The target is an S-protein homolog from Prunus: MRQLFYFVLFLSLAFGPRSCFGFWPGKKHFVRIKNELSTQQLNYHCESDMDDLGDRILAPHQEWEFKFRASFDTYFQCSMWYANFIVTFDVFYPSDAFMDRCGGVHCIWRTQESGIYLFHIKTGEWEKMYDWGTRT

The starting nanobody, numbered sequentially rather than by an antibody scheme: QLQLVESGGGLVQPGGSLRLSCEASGFTYSRSLTAWYRQAPGKQRELVAFILSSGFTNYADSVKGRFTISRDNAKNTVYLQMNSLRPEDTAIYYCAKIIIDPGPGILEYWGKGTPVTVSS

This is the structural model for those sequences.
Amino acid sequence: MRQLFYFVLFLSLAFGPRSCFGFWPGKKHFVRIKNELSTQQLNYHCESDMDDLGDRILAPHQEWEFKFRASFDTYFQCSMWYANFIVTFDVFYPSDAFMDRCGGVHCIWRTQESGIYLFHIKTGEWEKMYDWGTRT
Amino acid sequence: QLQLVESGGGLVQPGGSLRLSCEASGFTYSRSLTAWYRQAPGKQRELVAFILSSGFTNYADSVKGRFTISRDNAKNTVYLQMNSLRPEDTAIYYCAKIIIDPGPGILEYWGKGTPVTVSS
Repeated sequence: MRQLFYFVLFLSLAFGPRSCFGFWPGKKHFVRIKNELSTQQLNYHCESDMDDLGDRILAPHQEWEFKFRASFDTYFQCSMWYANFIVTFDVFYPSDAFMDRCGGVHCIWRTQESGIYLFHIKTGEWEKMYDWGTRT
Repeated sequence: QLQLVESGGGLVQPGGSLRLSCEASGFTYSRSLTAWYRQAPGKQRELVAFILSSGFTNYADSVKGRFTISRDNAKNTVYLQMNSLRPEDTAIYYCAKIIIDPGPGILEYWGKGTPVTVSS
């Protein structure tokens, strides 16, 4: 544990470790969807291999949240659409990199006409993740 | 490389039926959405129906009860069965596929379209 090891360890801590909550199997996770379309209802359908969360609608500024215990193969896909715009993506998948983008076990999504955004709960910032697909 | 090819369009009389096919070639993803769109002359492209890889389906109100979307995973093909066709169903029908890319997001692919004409 010489000076070289100390400096290498110190540099690794400076560049490597993330202050994040990685994925933990069996830990409770939360997904929230917030409709921030200016005037339109958001239609959506979320599912995993094991669960079908059904057809749902959010009025502007409404939100919906669900919770689950995640495993190594837990994926929740949501399809979201209004008018002729549609997108489908994973609102949750079992990845440390994804959990870092949520900033914890709460993954909070916002839909706007400009796109689909993910909230980082520790930084308080929104990141644009997707554009609406199939635009004319 | 994923490619989409529509087929099954043509000329049909009102009240008739057509079955459109959208054959995808390339890798199969278990988490995807396939949609049928249509575009009539001088109009914006509109969503007709979609199907998830799970089998969940949704339809535009204008086609509910007349159109059925289905999937054959062995053939990597999505179908649109169109019954009780009306002149207002006349359009070019497009297949689109949205695939979740584990990297930066989603990938969107379009076919070239297949024309459907409903007239007496």

All structures and binding effects described here are computed, and none is measured.

The first variant pairs I98Q and G105Y in CDR3. I98 rests against target T88, while G105 grazes target Y130. The pair is predicted to strengthen binding greatly and becomes the reference. Q98 hydrogen-bonds to the backbone of target I86 and T88, whereas Y105 still only grazes Y130. Elsewhere, binder R31 and G103 gain hydrogen bonds and Y37 loses one. Glutamine's amide suits the exposed backbone of a strand, making it the likelier contributor, though neither mutation is tested alone.

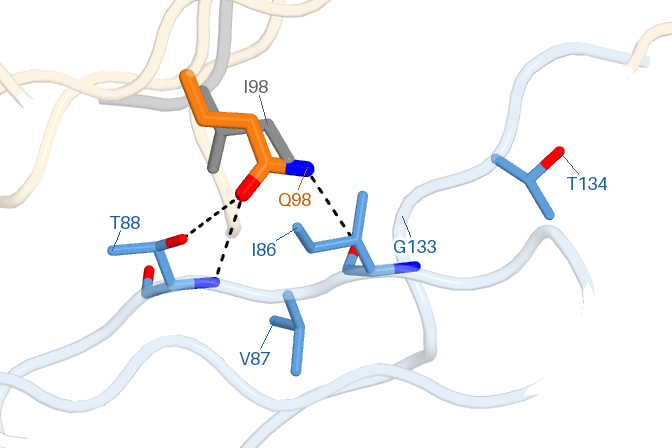
I98Q near target I86, V87 and T88, with the old side chain gray, the new one orange and target residues blue. The close-ups each come from a single predicted structure, whose polar contacts are dashed; some don't hold up in repeat predictions, and the text doesn't count them.

S54D in CDR2 comes with G103I in CDR3. S54 hydrogen-bonds to target E47, and the G103 backbone to target Y130. The modelled interaction gets much weaker, with no reliable pose. Aspartate may repel E47, and isoleucine may restrict a loop that needs flexibility.

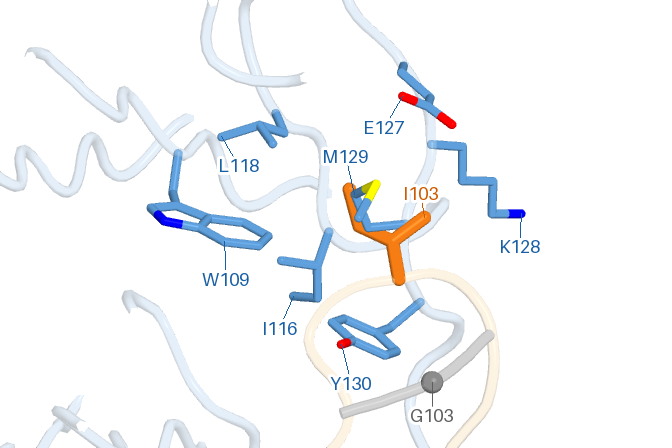
G103I laid onto the reference pose, near target K128, M129 and Y130.

I106Y and E108Q change CDR3, where I106 lies against target V87 and Y130, and E108 brushes target G133 and T134. The modelled interface deteriorates sharply. Y106 keeps the same partners and Q108 bonds to the G133 backbone, while binder R31 loses its hydrogen bond to target Q77. These contacts do not explain so large a decline.

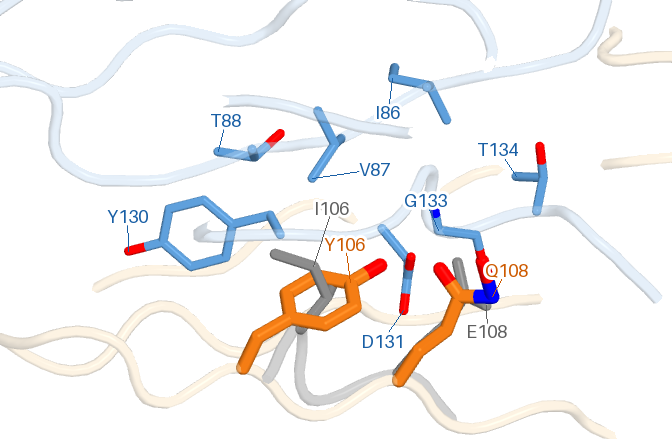
I106Y and E108Q with target V87, Y130, G133 and T134.

The next variant carries F50N and L52I in CDR2. F50 sits against target W81 and I86, and L52 lightly touches target H45, E47 and S79. Predicted binding is far weaker, and the nanobody cannot be placed with confidence. A small polar asparagine probably covers the hydrophobic patch poorly compared with a phenyl ring.

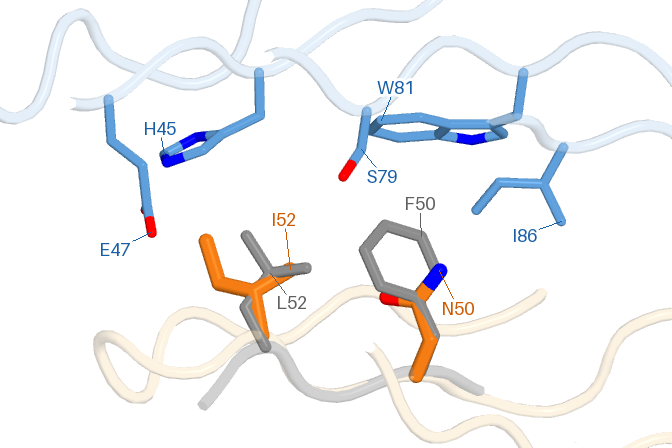
F50N and L52I laid onto the reference pose, with target H45, E47, S79, W81 and I86.

S54G in CDR2 is combined with P102D in CDR3. S54 bonds to target E47, and P102 leans on target Y93. Together they are predicted to weaken binding substantially. G54 scarcely reaches E47, D102 has no stable partner, and binder R31 and G103 lose hydrogen bonds. Removing the serine hydroxyl and loosening the loop could both contribute.

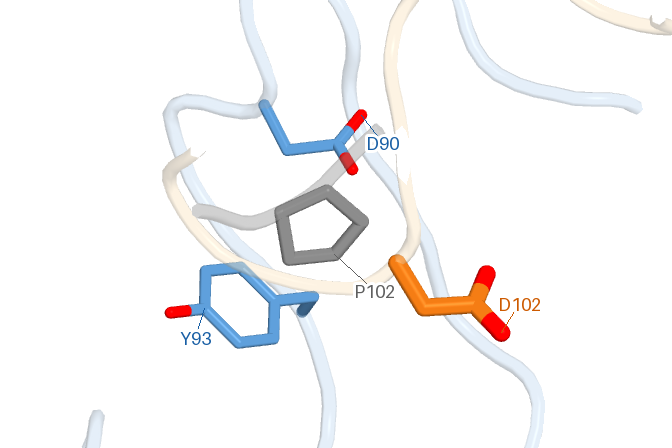
P102D beside target D90 and Y93.

S54P replaces the same partner of target E47, while P104L changes a CDR3 proline that skims target M129 and Y130. The modelled interaction becomes much weaker. P54 touches E47 without a hydrogen bond, L104 makes no lasting contact, and the backbone bond of binder G103 moves from target Y130 to Y93. The missing hydroxyl or a shifted CDR3 may be responsible.

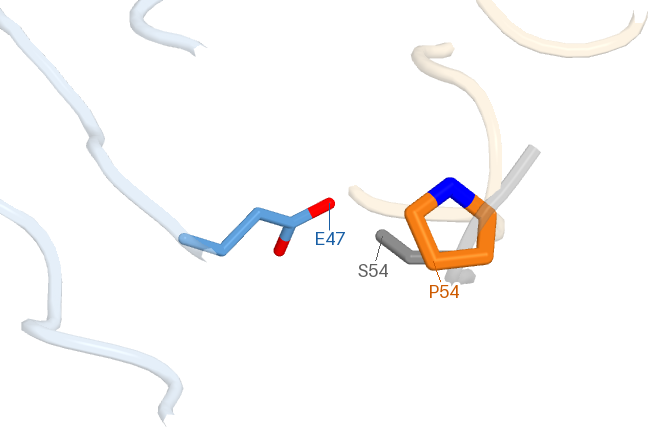
S54P beside target E47.

I100M and G103A both lie in CDR3. I100 contacts target Q77, T88 and F89, and the G103 backbone bonds to target Y130. Predicted binding is essentially unchanged, so the reference stays. M100 retains T88 and F89, A103 meets target D90 and Y93, and binder P104 takes over the backbone bond to Y130. These gains seem to offset the losses, which include contact with Q77.

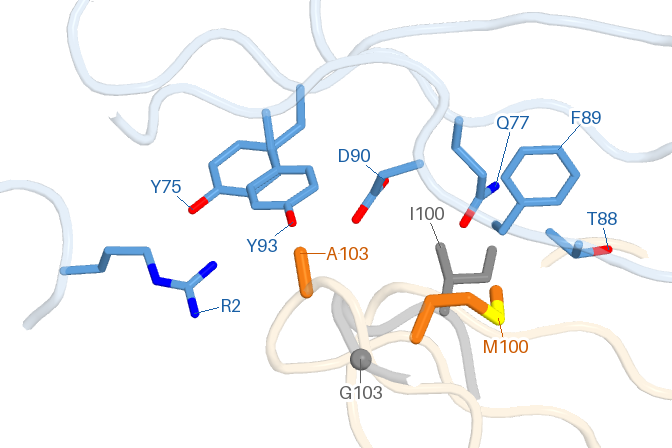
I100M and G103A with target Q77, T88, F89, D90 and Y93.

Another CDR3 variant joins I100S to I106L. I100 covers target Q77, T88 and F89, and I106 covers target V87 and Y130. The modelled interface deteriorates markedly. S100 keeps F89 and bonds to the backbone of target D90, while L106 keeps only V87. The new hydrogen bond apparently cannot repay the lost packing.

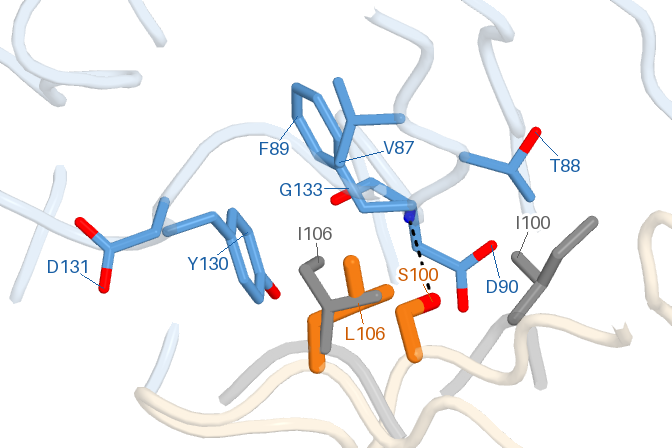
I100S and I106L near target V87, F89, D90 and Y130, with the reference laid onto the new pose.

I100L and P104L alter the isoleucine against target Q77, T88 and F89 and the proline near target M129 and Y130. A large weakening of binding is predicted. L100 loses T88, L104 only grazes Y130, and binder P102 and G103 lose their respective holds on target Y93 and Y130. Both replacements are hydrophobic, which suggests that side-chain shape or loop geometry matters here.

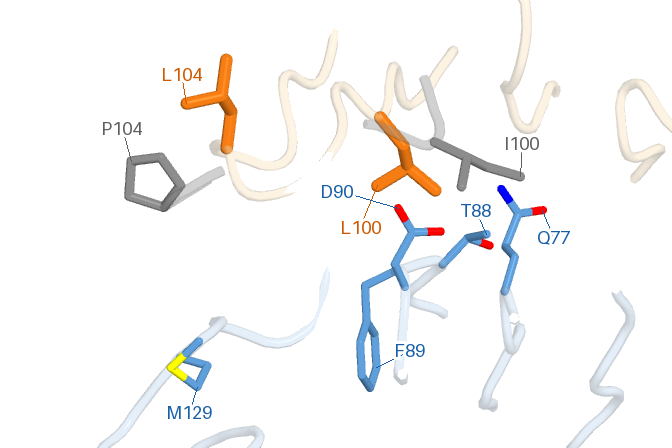
I100L and P104L with target Q77, T88, F89 and M129.

R31Q in CDR1 accompanies N58T in CDR2. R31 forms a salt bridge with target D90 and a hydrogen bond with Q77, while N58 rests on target W81. The modelled interaction gets far weaker, leaving the pose uncertain. Neutral glutamine cannot keep the salt bridge, a plausible cost, although N58T may share the blame.

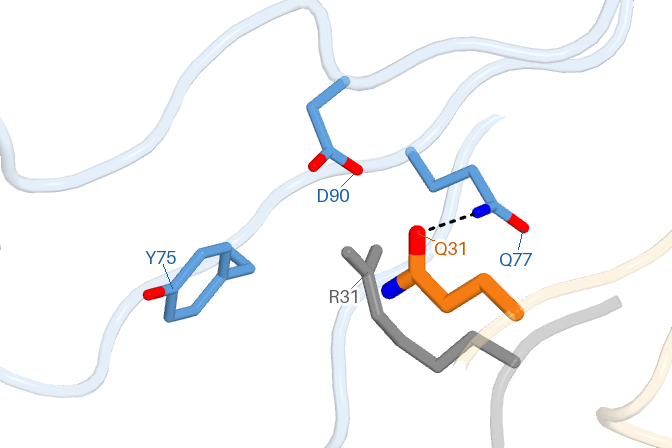
R31Q near target Y75, Q77 and D90.

R31T and F50R replace the CDR1 partner of target D90 and Q77 and the CDR2 ring against target W81 and I86. They are predicted to weaken binding greatly, and no dependable pose emerges. The variant probably suffers from removing a paired charge while introducing another on a hydrophobic surface.

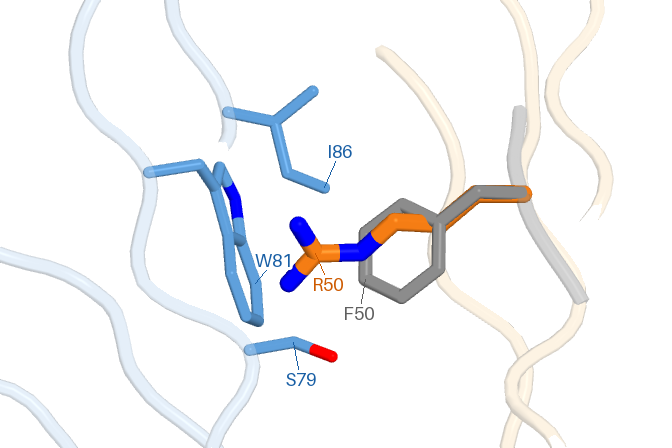
F50R laid onto the reference pose, near target S79, W81 and I86.

L33Y in CDR1 is paired with F56Y in CDR2. L33 nestles against target I86 and T88, and F56 against target H45, D55 and W81. The modelled interface deteriorates severely, with no trustworthy placement. Tyrosine may be too bulky at position 33, or its hydroxyl may be hard to accommodate at 56.

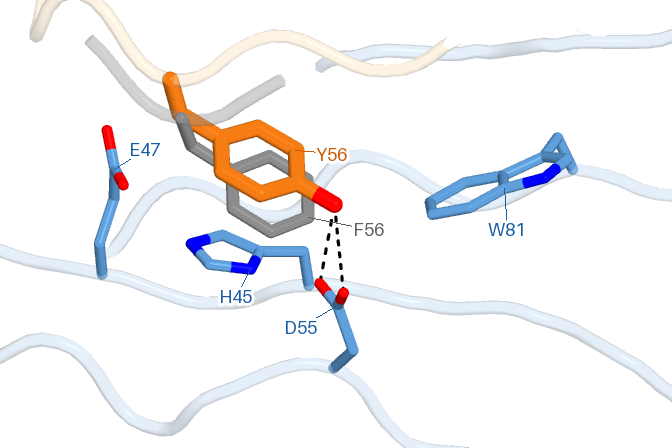
F56Y among target H45, E47, D55 and W81.

F56L removes the CDR2 ring facing target H45, D55 and W81, while I100Y adds one where CDR3 meets target Q77, T88 and F89. Predicted binding weakens greatly, and the pose is unresolved. Leucine may cover too little surface, and tyrosine may crowd the target strands.

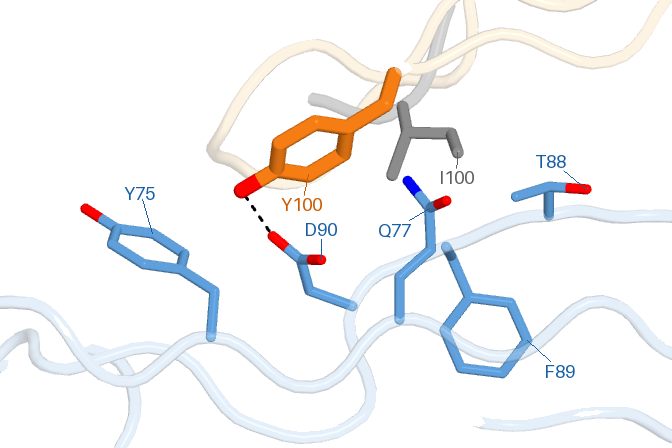
I100Y near target Q77, T88, F89 and D90.

S30K changes a CDR1 residue with no stable target contact, and L52I changes the CDR2 residue brushing target H45, E47 and S79. The modelled interaction gets stronger, and both mutations join the reference. K30 finds no steady partner and I52 keeps the same light contacts, while binder R31, P102 and I106 lose contact with target Q77, Y93 and V87, respectively. The contacts do not explain the gain. Tolerance of L52I here does point to F50N as the likelier problem in their earlier pairing.

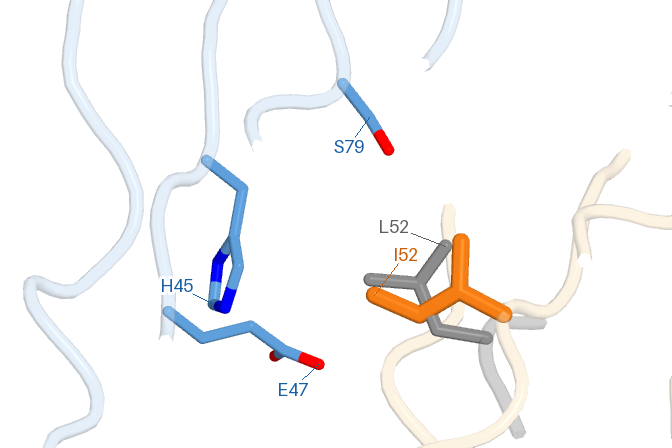
L52I near target H45, E47 and S79.

F50M in CDR2 comes with Y105H in CDR3. F50 lies against target W81 and I86, while Y105 has no persistent contact in this reference. The variant is predicted to weaken binding sharply and yields no reliable pose. Flexible methionine may be a poor substitute for a flat ring, although an effect of H105 cannot be excluded.

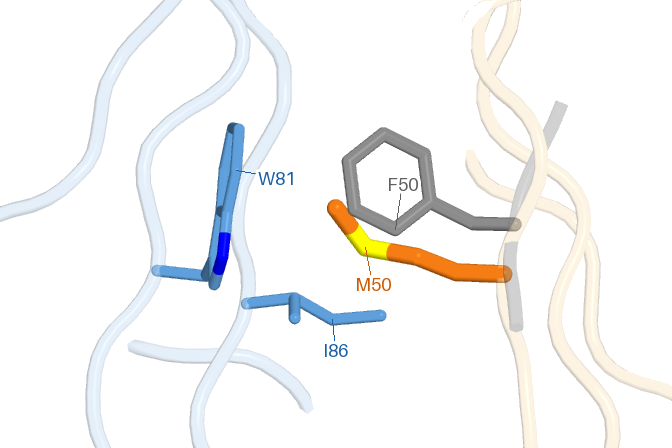
F50M beside target W81 and I86.

I99V and D101V flank binder I100 in CDR3, and neither original residue steadily touches the target. The modelled interface improves, making this variant the reference. The valines also lack steady contacts, but binder I100 now reaches target D90, E108 meets target G133, and framework R45 meets target R135. The benefit may be indirect, through loop shape or less negative charge near D90.

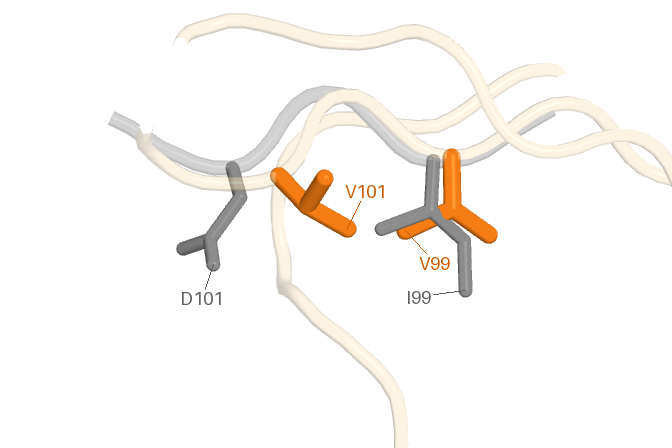
I99V and D101V, with no target residue close enough to be drawn.

I52Q in CDR2 and I100N in CDR3 introduce amides. I52 skims target H45, E47 and S79, while I100 contacts target Q77, T88, F89 and D90. The modelled interaction becomes far weaker, without a convincing pose. Lost hydrophobic packing at position 100 is a plausible cause, though Q52 may also contribute.

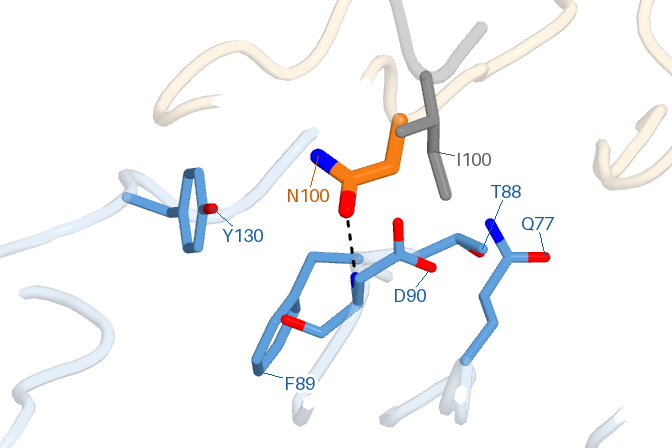
I100N near target Q77, T88, F89 and D90.

L33F enlarges the CDR1 residue against target I86 and T88, and E108K reverses the charge of the CDR3 residue against target G133. Binding is predicted to weaken greatly, and the placement is uncertain. The ring may overfill its space, and lysine may be unfavorable near target R135.

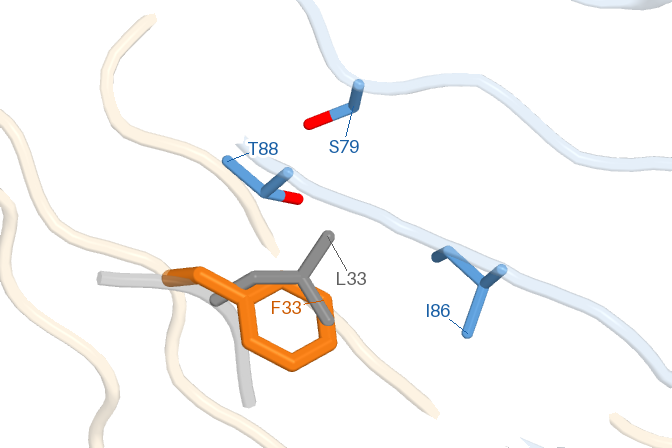
L33F near target S79, I86 and T88.

The best design overall carries S30K, L52I, I98Q, I99V, D101V and G105Y, with a confidently modelled interface and much stronger predicted binding than the start: QLQLVESGGGLVQPGGSLRLSCEASGFTYKRSLTAWYRQAPGKQRELVAFIISSGFTNYADSVKGRFTISRDNAKNTVYLQMNSLRPEDTAIYYCAKQVIVPGPYILEYWGKGTPVTVSS

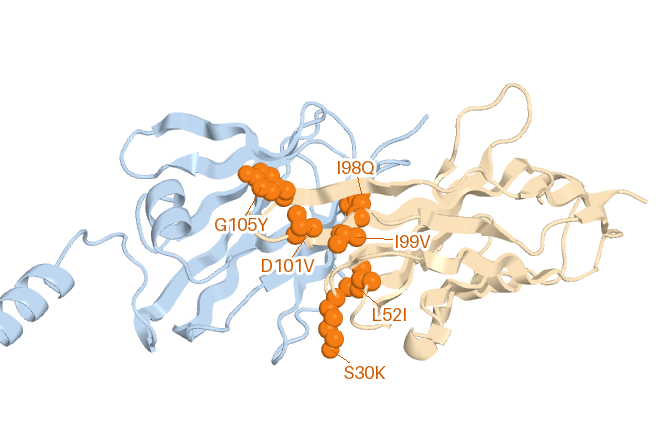
The final complex, with the target pale blue, the binder pale orange and mutated side chains as orange spheres.

The predictions favor a binder that engages the target strand from I86 to D90 and covers nearby W81. Along the strand, they favor binder Q98 for backbone hydrogen bonds, positively charged R31 opposite target D90, and aliphatic L33, I100 and I106 for close packing. Methionine at 100 is tolerated alongside G103A. Around target W81, they favor the phenyl rings of binder F50 and F56, with N58 alongside and the S54 hydroxyl bonding to target E47. Binder positions with little direct contact also offer gains, as S30K with L52I and I99V with D101V show.

The predictions disfavor variants that put aromatic rings at binder position 33, use small polar residues or tyrosine at 100, or replace R31, F50, S54, F56, I106, E108 or the CDR3 prolines. Because every variant carries paired mutations, these preferences for single positions remain inferences.